The target is a DUF2795 domain-containing protein from Methanomicrobiales.

Target sequence: MVEARFKVSPAVVEKYLAGVDYPASRQDLIDKAKKNKADRDVMDILDNLPDQTYHSPIDVSKAMAREETGPTRAPTEERAAEMGKKASVSVAQVQKYLRGMDYPAGKKEVVNQAQKNNAPGDVLDILRRIKDREFHSAADVSKALGEVM

Starting minibinder: SRLERLLEAFDEPAREVIRSYIKGLARSKRKGPEKFAEDLEAFAEFLYHLSLDTAREKYAGAGVSEEELERMAEERAFAIVEEVIKILNN

The predicted pose of the binder on its target:
């Protein structure tokens, strides 16, 4: 009956670390959680974290995930990974692969030019997502990239 | 900003943690695309659980199904991730 009351989501644990000055030790996390009046369930989780330097809540989240051996992943992980890969590609990097482009041009010509310039798959995927219209300059393509990136 | 409006659902401790995540993500982005993607996974997972806890509390006793609460949480989490990526790409 009461076992569900003692389960704590990772988000609750991290809220009790609000105000931590990173980088922080495990003890620094424990001390902050105590000041924020964390209960025993939160404190037990923190006590079981690796004794290492934590540079942000990201490190804490990853450390908690390693302690939780459950096979269930949040449905968001694949989607977030794809968004991160796309976000690492800048408009300037895409334009590098459009060198030699003749304008005016459509989307097909833009993708073909990037292929000719050996653009990697993640650049090509982004270019395939822009709206197809007549592009009159590199600036027009950059604007369209901003709409999908 | 749209990010500020999306964060209005959360209390100040949650918003403080989110700001700390964003600082960490900025560092991860400078380290390369694999590190950034990995760290965005951690951020999205945190936001999902945070949003789900918030939705459960807000709609307690309102007869909203767990499936609907999960969908709401996913929508909010990814709306926030999207805005953070725009800020970090600025």
């Amino acid at each position: 009956m009461v076992e569900a009351r003692f389960k704590v989501s990772p988000a609750v644990v991290e809220k009790y670390l609000a105000g931590v000055d990173y980088p922080a030790s495990r003890q620094d996390l424990i001390d902050k959680a105590k000041k924020n009046k964390a209960d025993r369930d939160v404190m037990d989780i923190l006590d079981n974290l690796p004794d290492q330097t934590y540079h942000s809540p990201i490190d804490v989240s990853k450390a908690m995930a390693r302690e939780e051996t459950g096979p269930t992943r949040a449905p968001t992980e694949e989607r977030a990974a794809e968004m991160g890969k796309k976000a690492s590609v800048s408009v300037a990097q895409v334009q590098k692969y459009l060198r030699g482009m003749d304008y005016p041009a459509g989307k097909k010509e833009v993708v073909n030019q990037a292929q000719k310039n050996n653009a990697p798959g993640d650049v090509l995927d982004i270019l395939r997502r822009i709206k197809d219209r007549e592009f009159h300059s590199a600036a027009d393509v950059s604007k369209a990239l901003g709409e999908v990136m | 900003s749209r990010l500020e409006r999306l964060l209005e659902a959360f209390d100040e401790p949650a918003r403080e943690v989110i700001r700390s995540y964003i600082k960490g993500l900025a560092r991860s982005k400078r380290k390369g695309p694999e590190k950034f993607a990995e760290d965005l996974e951690a951020f999205a997972e945190f936001l999902y659980h945070l949003s789900l806890d918030t939705a459960r509390e807000k709609y307690a006793g309102a007869g909203v199904s767990e499936e609907e609460l999960e969908r709401m949480a996913e929508e909010r989490a990814f709306a926030i991730v999207e805005e953070v990526i725009k800020i970090l790409n600025n």

All structures and binding effects described here are computed predictions, not measurements.

## Round 1: I85V

Binder I85, in helix 4, has no steady contact with the target. For the I85V variant, the predicted strength of binding grows greatly, making it the current lead. V85 rests against target V91 and Q95, and binder Y48 and H49 gain contacts too, so the swap may let the helices settle more snugly.

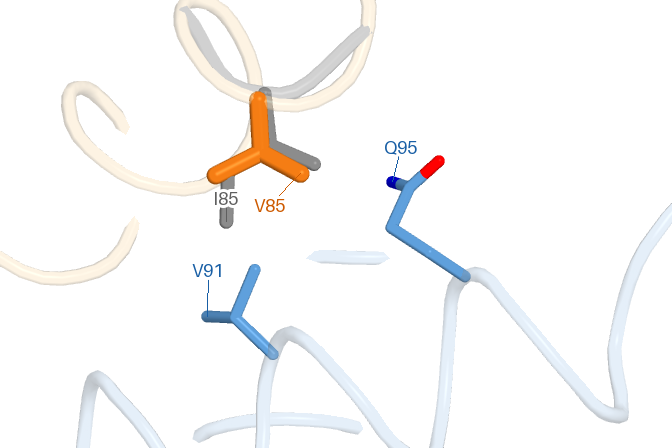
I85V beside target V91 and Q95, with the old binder laid onto the new pose (old side chain gray, new orange, target residues blue). Throughout, dashed lines are the polar contacts of just the one model drawn; only those that persist from model to model count as bonds in the text.

## Round 2: F46Y

Binder F46, in helix 3, lies against target A11 and E14. Once F46Y is introduced, the modelled interaction weakens, so F46 stays. Tyrosine touches the same residues, but its added hydroxyl may be costly to bury without a hydrogen-bond partner.

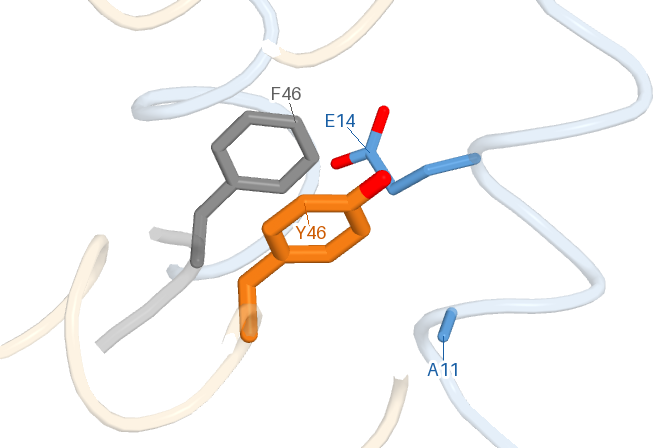
F46Y beside target A11 and E14.

## Round 3: F78A

Binder F78, in helix 4, nestles among target M83, K86, A87, S142 and K143. F78A makes for a far worse predicted binder and is dropped. No reliable bound arrangement emerges, probably because a methyl group cannot fill the space the ring occupies.

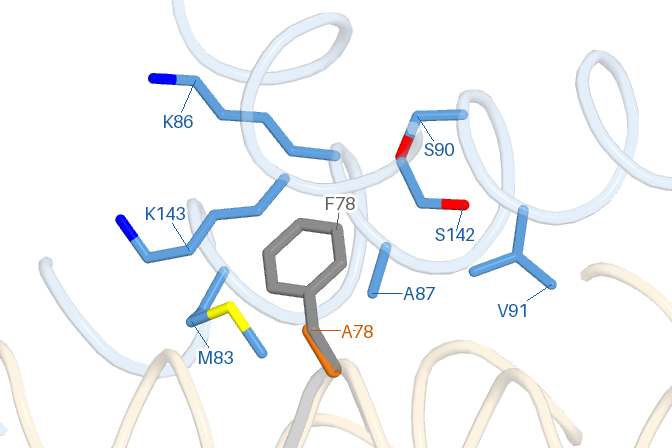
F78A laid onto the earlier pose, near target M83, A87, S142 and K143.

## Round 4: F78K

The same ring, lodged between target M83 and K143, now becomes lysine. The F78K change seems to hurt predicted binding badly, and F78 stays. Again the binder cannot be placed with confidence. A long, charged chain apparently replaces a broad hydrophobic ring no better than alanine does.

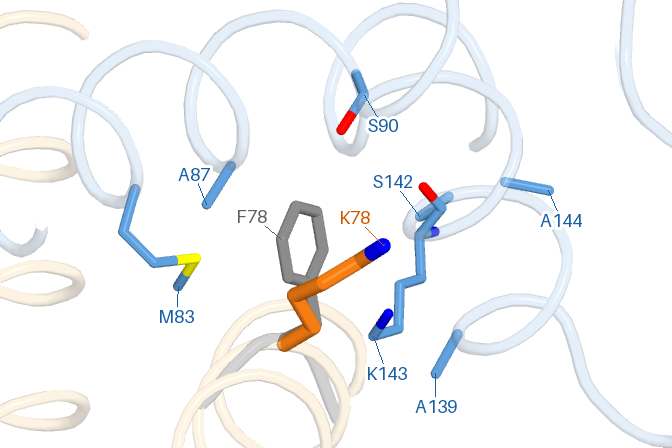
F78K laid onto the earlier pose, near target M83, A87, S142 and K143.

## Round 5: E41A

Binder E41, in helix 3, touches target G84 and K85. Engineered into the current lead, E41A roughly preserves computed binding and is not carried forward. Alanine keeps only the G84 contact, suggesting that the glutamate's charge adds little here.

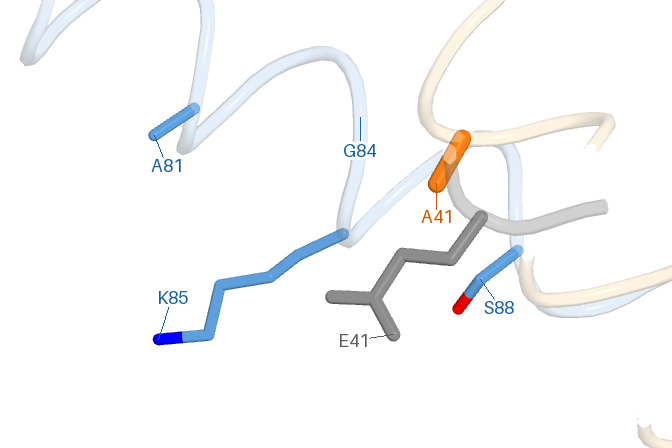
E41A beside target G84 and K85.

## Round 6: A14G, E16M and H49N

In binder helix 2, A14 touches target K15, while E16 touches target A18 and hydrogen-bonds to the G19 backbone. In helix 3, binder H49 contacts target P10, T76, E77 and A80, with a hydrogen bond to E77.

For the A14G, E16M and H49N variant, the predicted strength of binding grows, and all three swaps join the current lead. M16 keeps the A18 contact, while G14 and N49 only graze the target. Binder Y21 and L50 regain packing against target E14 and K15, respectively. The overall fit may improve, but no single swap can take the credit.

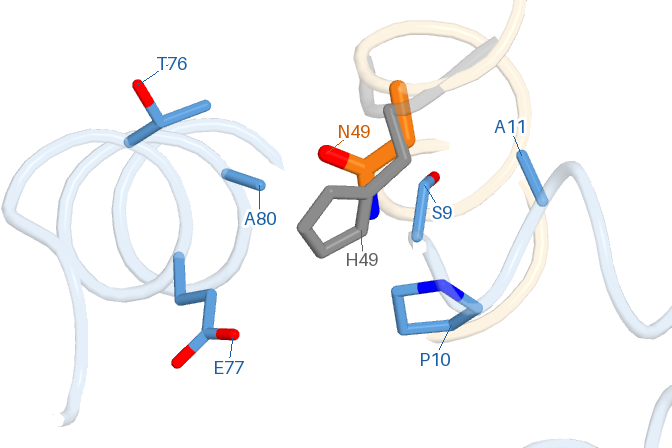
H49N near target P10, T76, E77 and A80.

## Round 7: A42V

Binder A42, in helix 3, scarcely reaches target I58 and S61. Once A42V is introduced, the modelled interaction strengthens greatly, and this becomes the current lead. Valine presses against target I58 and K62, and binder Y21 recovers a hydrogen bond to target S61. The two extra methyl groups probably fill a gap beside the hydrophobic isoleucine.

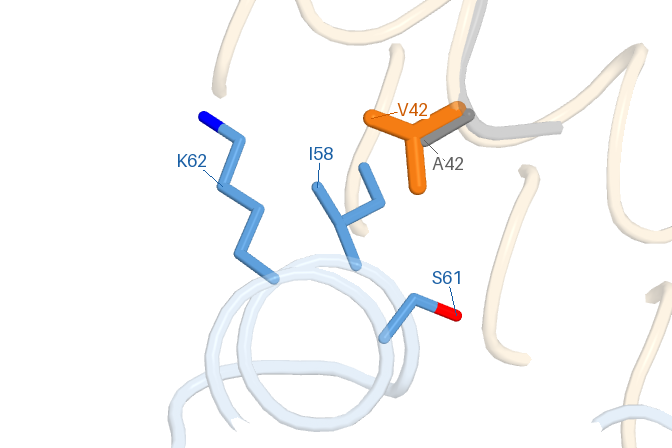
A42V beside target I58, S61 and K62.

## Round 8: E82K

Binder E82, in helix 4, contacts target V91, A138 and A139 and hydrogen-bonds to Q95 and S142. E82K makes for a far worse predicted binder, so E82 stays. Lysine gives up all these partners and touches target M149 instead. The likely cause is that its amine cannot accept hydrogen bonds as the carboxylate does.

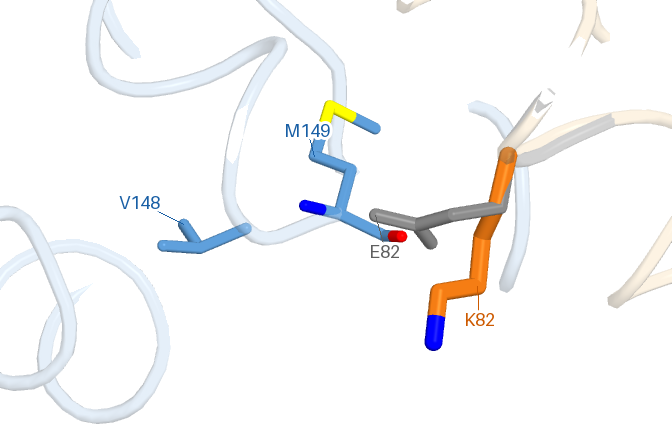
E82K near target V148 and M149, with the old binder laid onto the new pose.

## Round 9: E45F, L50V and R71M

In binder helix 3, E45 touches target A80 and A81, and L50 touches target A11 and K15. Binder R71, in helix 4, has no steady partner on the target.

Together, E45F, L50V and R71M seem to hurt predicted binding, and none is kept. F45 adds contacts with target P10 and E77, the shorter V50 hardly reaches its neighbors, and M71 stays out of contact. Binder D53 also loses its hydrogen bond to target S9. The losses may outweigh the gains, though the swaps cannot be judged separately.

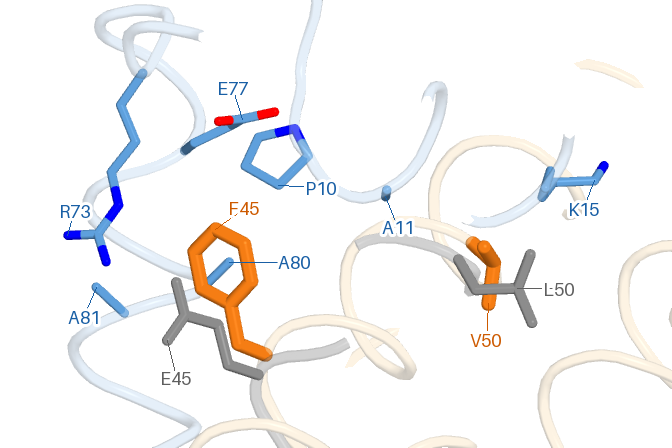
E45F and L50V near target P10, A11, K15, E77, A80 and A81.

## Round 10: M16Y, A44S and F46H

Binder M16 rests on target A18. In helix 3, binder A44 meets target G84, and F46 meets target A11 and E14. Engineered into the current lead, M16Y, A44S and F46H sharply loosen computed binding and are discarded. There is no trustworthy complex to inspect. Making three nonpolar contacts more polar may be the problem, but each swap's share is unknown.

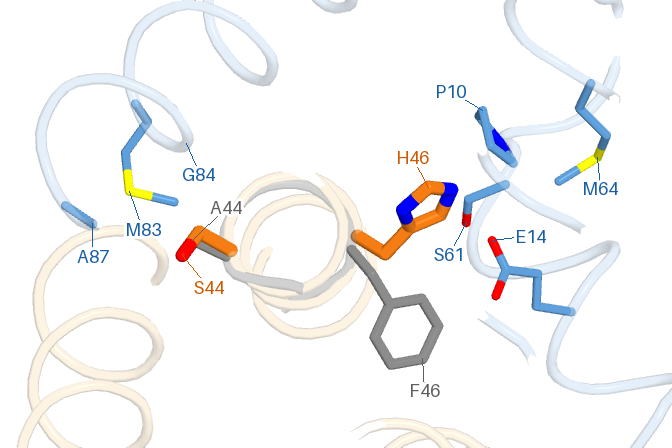
F46H and A44S laid onto the earlier pose, near target P10, E14, M83 and G84.

## Round 11: V85Y

Binder V85 sits against target V91 and Q95. For the V85Y variant, the predicted strength of binding persists at about the same level, and V85 stays. Tyrosine keeps both contacts and adds target A92. Since a large ring fits, size alone does not explain valine's advantage over isoleucine.

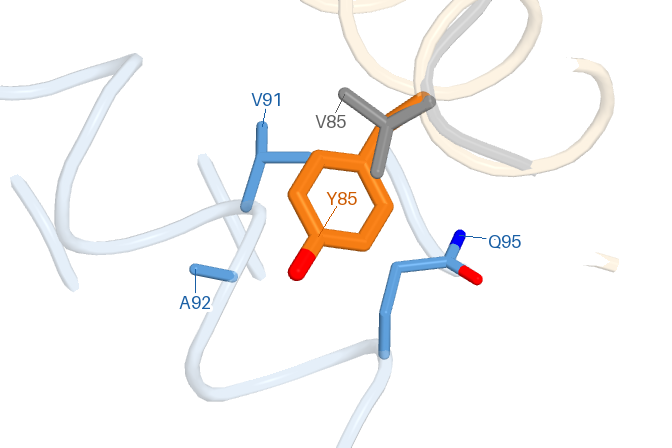
V85Y beside target V91, A92 and Q95.

## Round 12: N49D

Binder N49 brushes target P10, A11 and A80. Once N49D is introduced, the modelled interaction weakens greatly, so N49 stays. The contacts are unchanged and do not explain the drop. One possibility is repulsion between the new negative charge and nearby target E77.

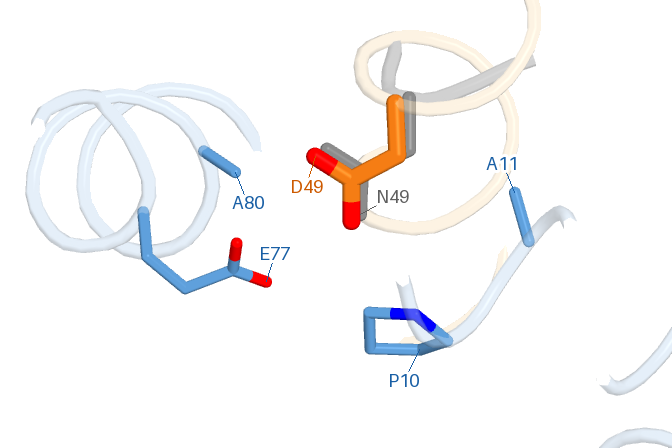
N49D near target P10, A11, E77 and A80.

## Round 13: E45R

Binder E45, which lies across target A80 and A81, is now swapped alone. E45R makes for a worse predicted binder and is set aside. Arginine touches both alanines, but binder Y21 and E82 each lose a hydrogen bond to the target. Its greater length or opposite charge may disturb how the binder sits.

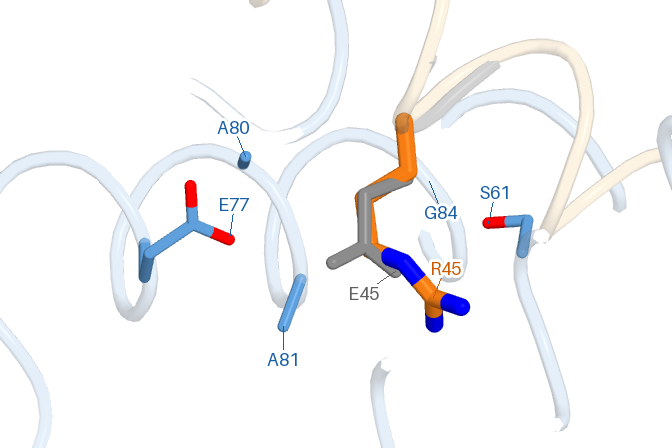
E45R near target E77, A80 and A81.

## Round 14: K86Y

Binder K86, in helix 4, only skims target Q95. The K86Y change seems to do almost nothing to predicted binding and is not kept. Tyrosine makes the same glancing contact, so this position probably lies too far out to matter much.

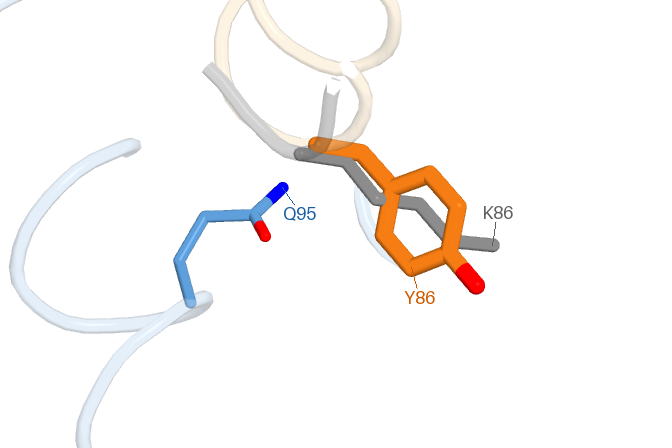
Binder K86Y beside target Q95.

## Round 15: L40E, E45D and R56H

Along binder helix 3, L40 touches target S88, E45 touches target A80 and A81, and R56 grazes target T76. Engineered into the current lead, L40E, E45D and R56H loosen computed binding and are dropped.

The binder shifts: E40 brushes target V91 and A92, D45 has no steady contact, and H56 just reaches target R73. Binder A37 and E41 lose contacts too. Helix 3 appears less well seated, though no one swap can be blamed.

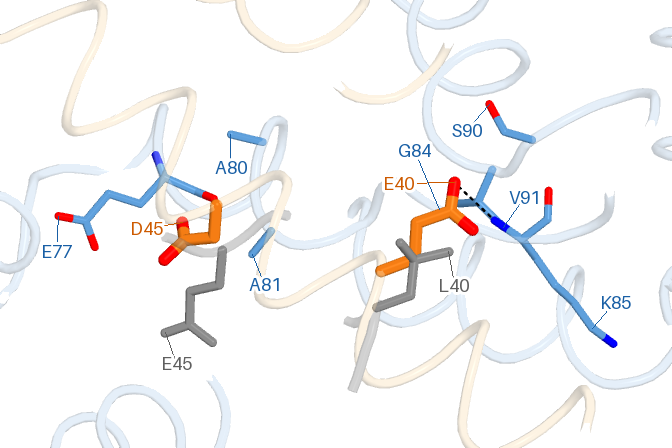
E45D and L40E near target A80, A81, G84 and V91.

## Round 16: R71Y

Binder R71 makes no lasting contact with the target. For the R71Y variant, the predicted strength of binding shrinks, so R71 stays. Tyrosine reaches target K143, while binder E74 loses its packing against target M83. The new contact may come at the expense of a more useful one.

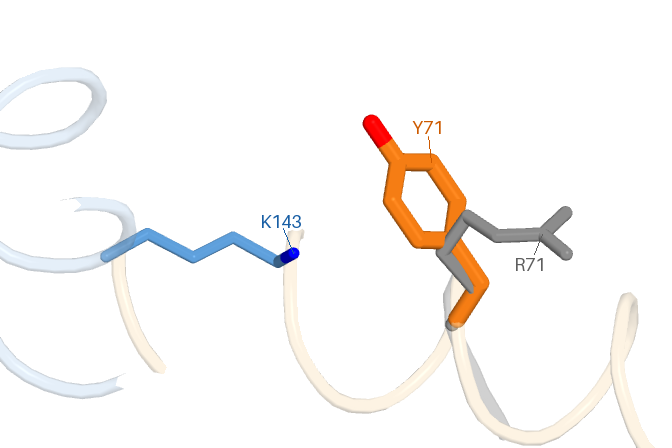
R71Y beside target K143.

## What the predictions favor

The best design is the one from round 7, carrying A14G, E16M, A42V, H49N and I85V. It is predicted to bind far better than the start.

Final sequence: SRLERLLEAFDEPGRMVIRSYIKGLARSKRKGPEKFAEDLEVFAEFLYNLSLDTAREKYAGAGVSEEELERMAEERAFAIVEEVVKILNN

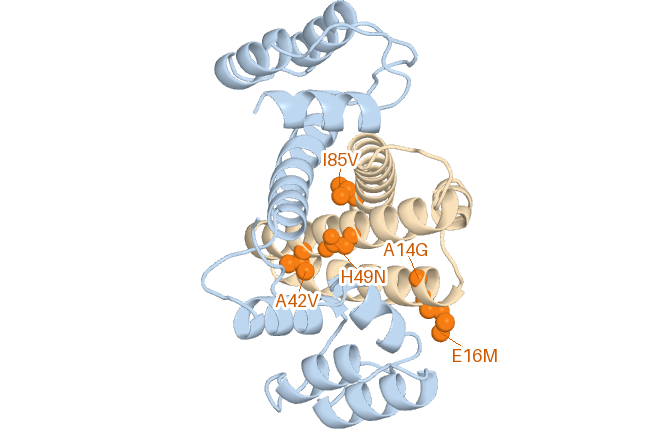
The whole final complex, with the target pale blue, the binder pale orange and the side chains that differ from the start as orange spheres.

On binder helix 4, the predictions favor phenylalanine at 78, among target M83, A87 and K143, and glutamate at 82, hydrogen-bonded to target Q95 and S142. At 85, valine or tyrosine against target V91 is preferred to isoleucine.

On helix 3, they favor valine at 42 against target I58, phenylalanine at 46 against target A11 and E14, glutamate at 45 over target A80 and A81, and neutral asparagine at 49. Binder V17 and Y21 in helix 2 also pack against target E14 and P57, but are untested. Binder positions 41 and 86 each tolerate the one swap tried.

The predictions argue against removing the ring at binder position 78, reversing the charge at 82 or 45, placing aspartate at 49, and putting tyrosine at 46 or 71.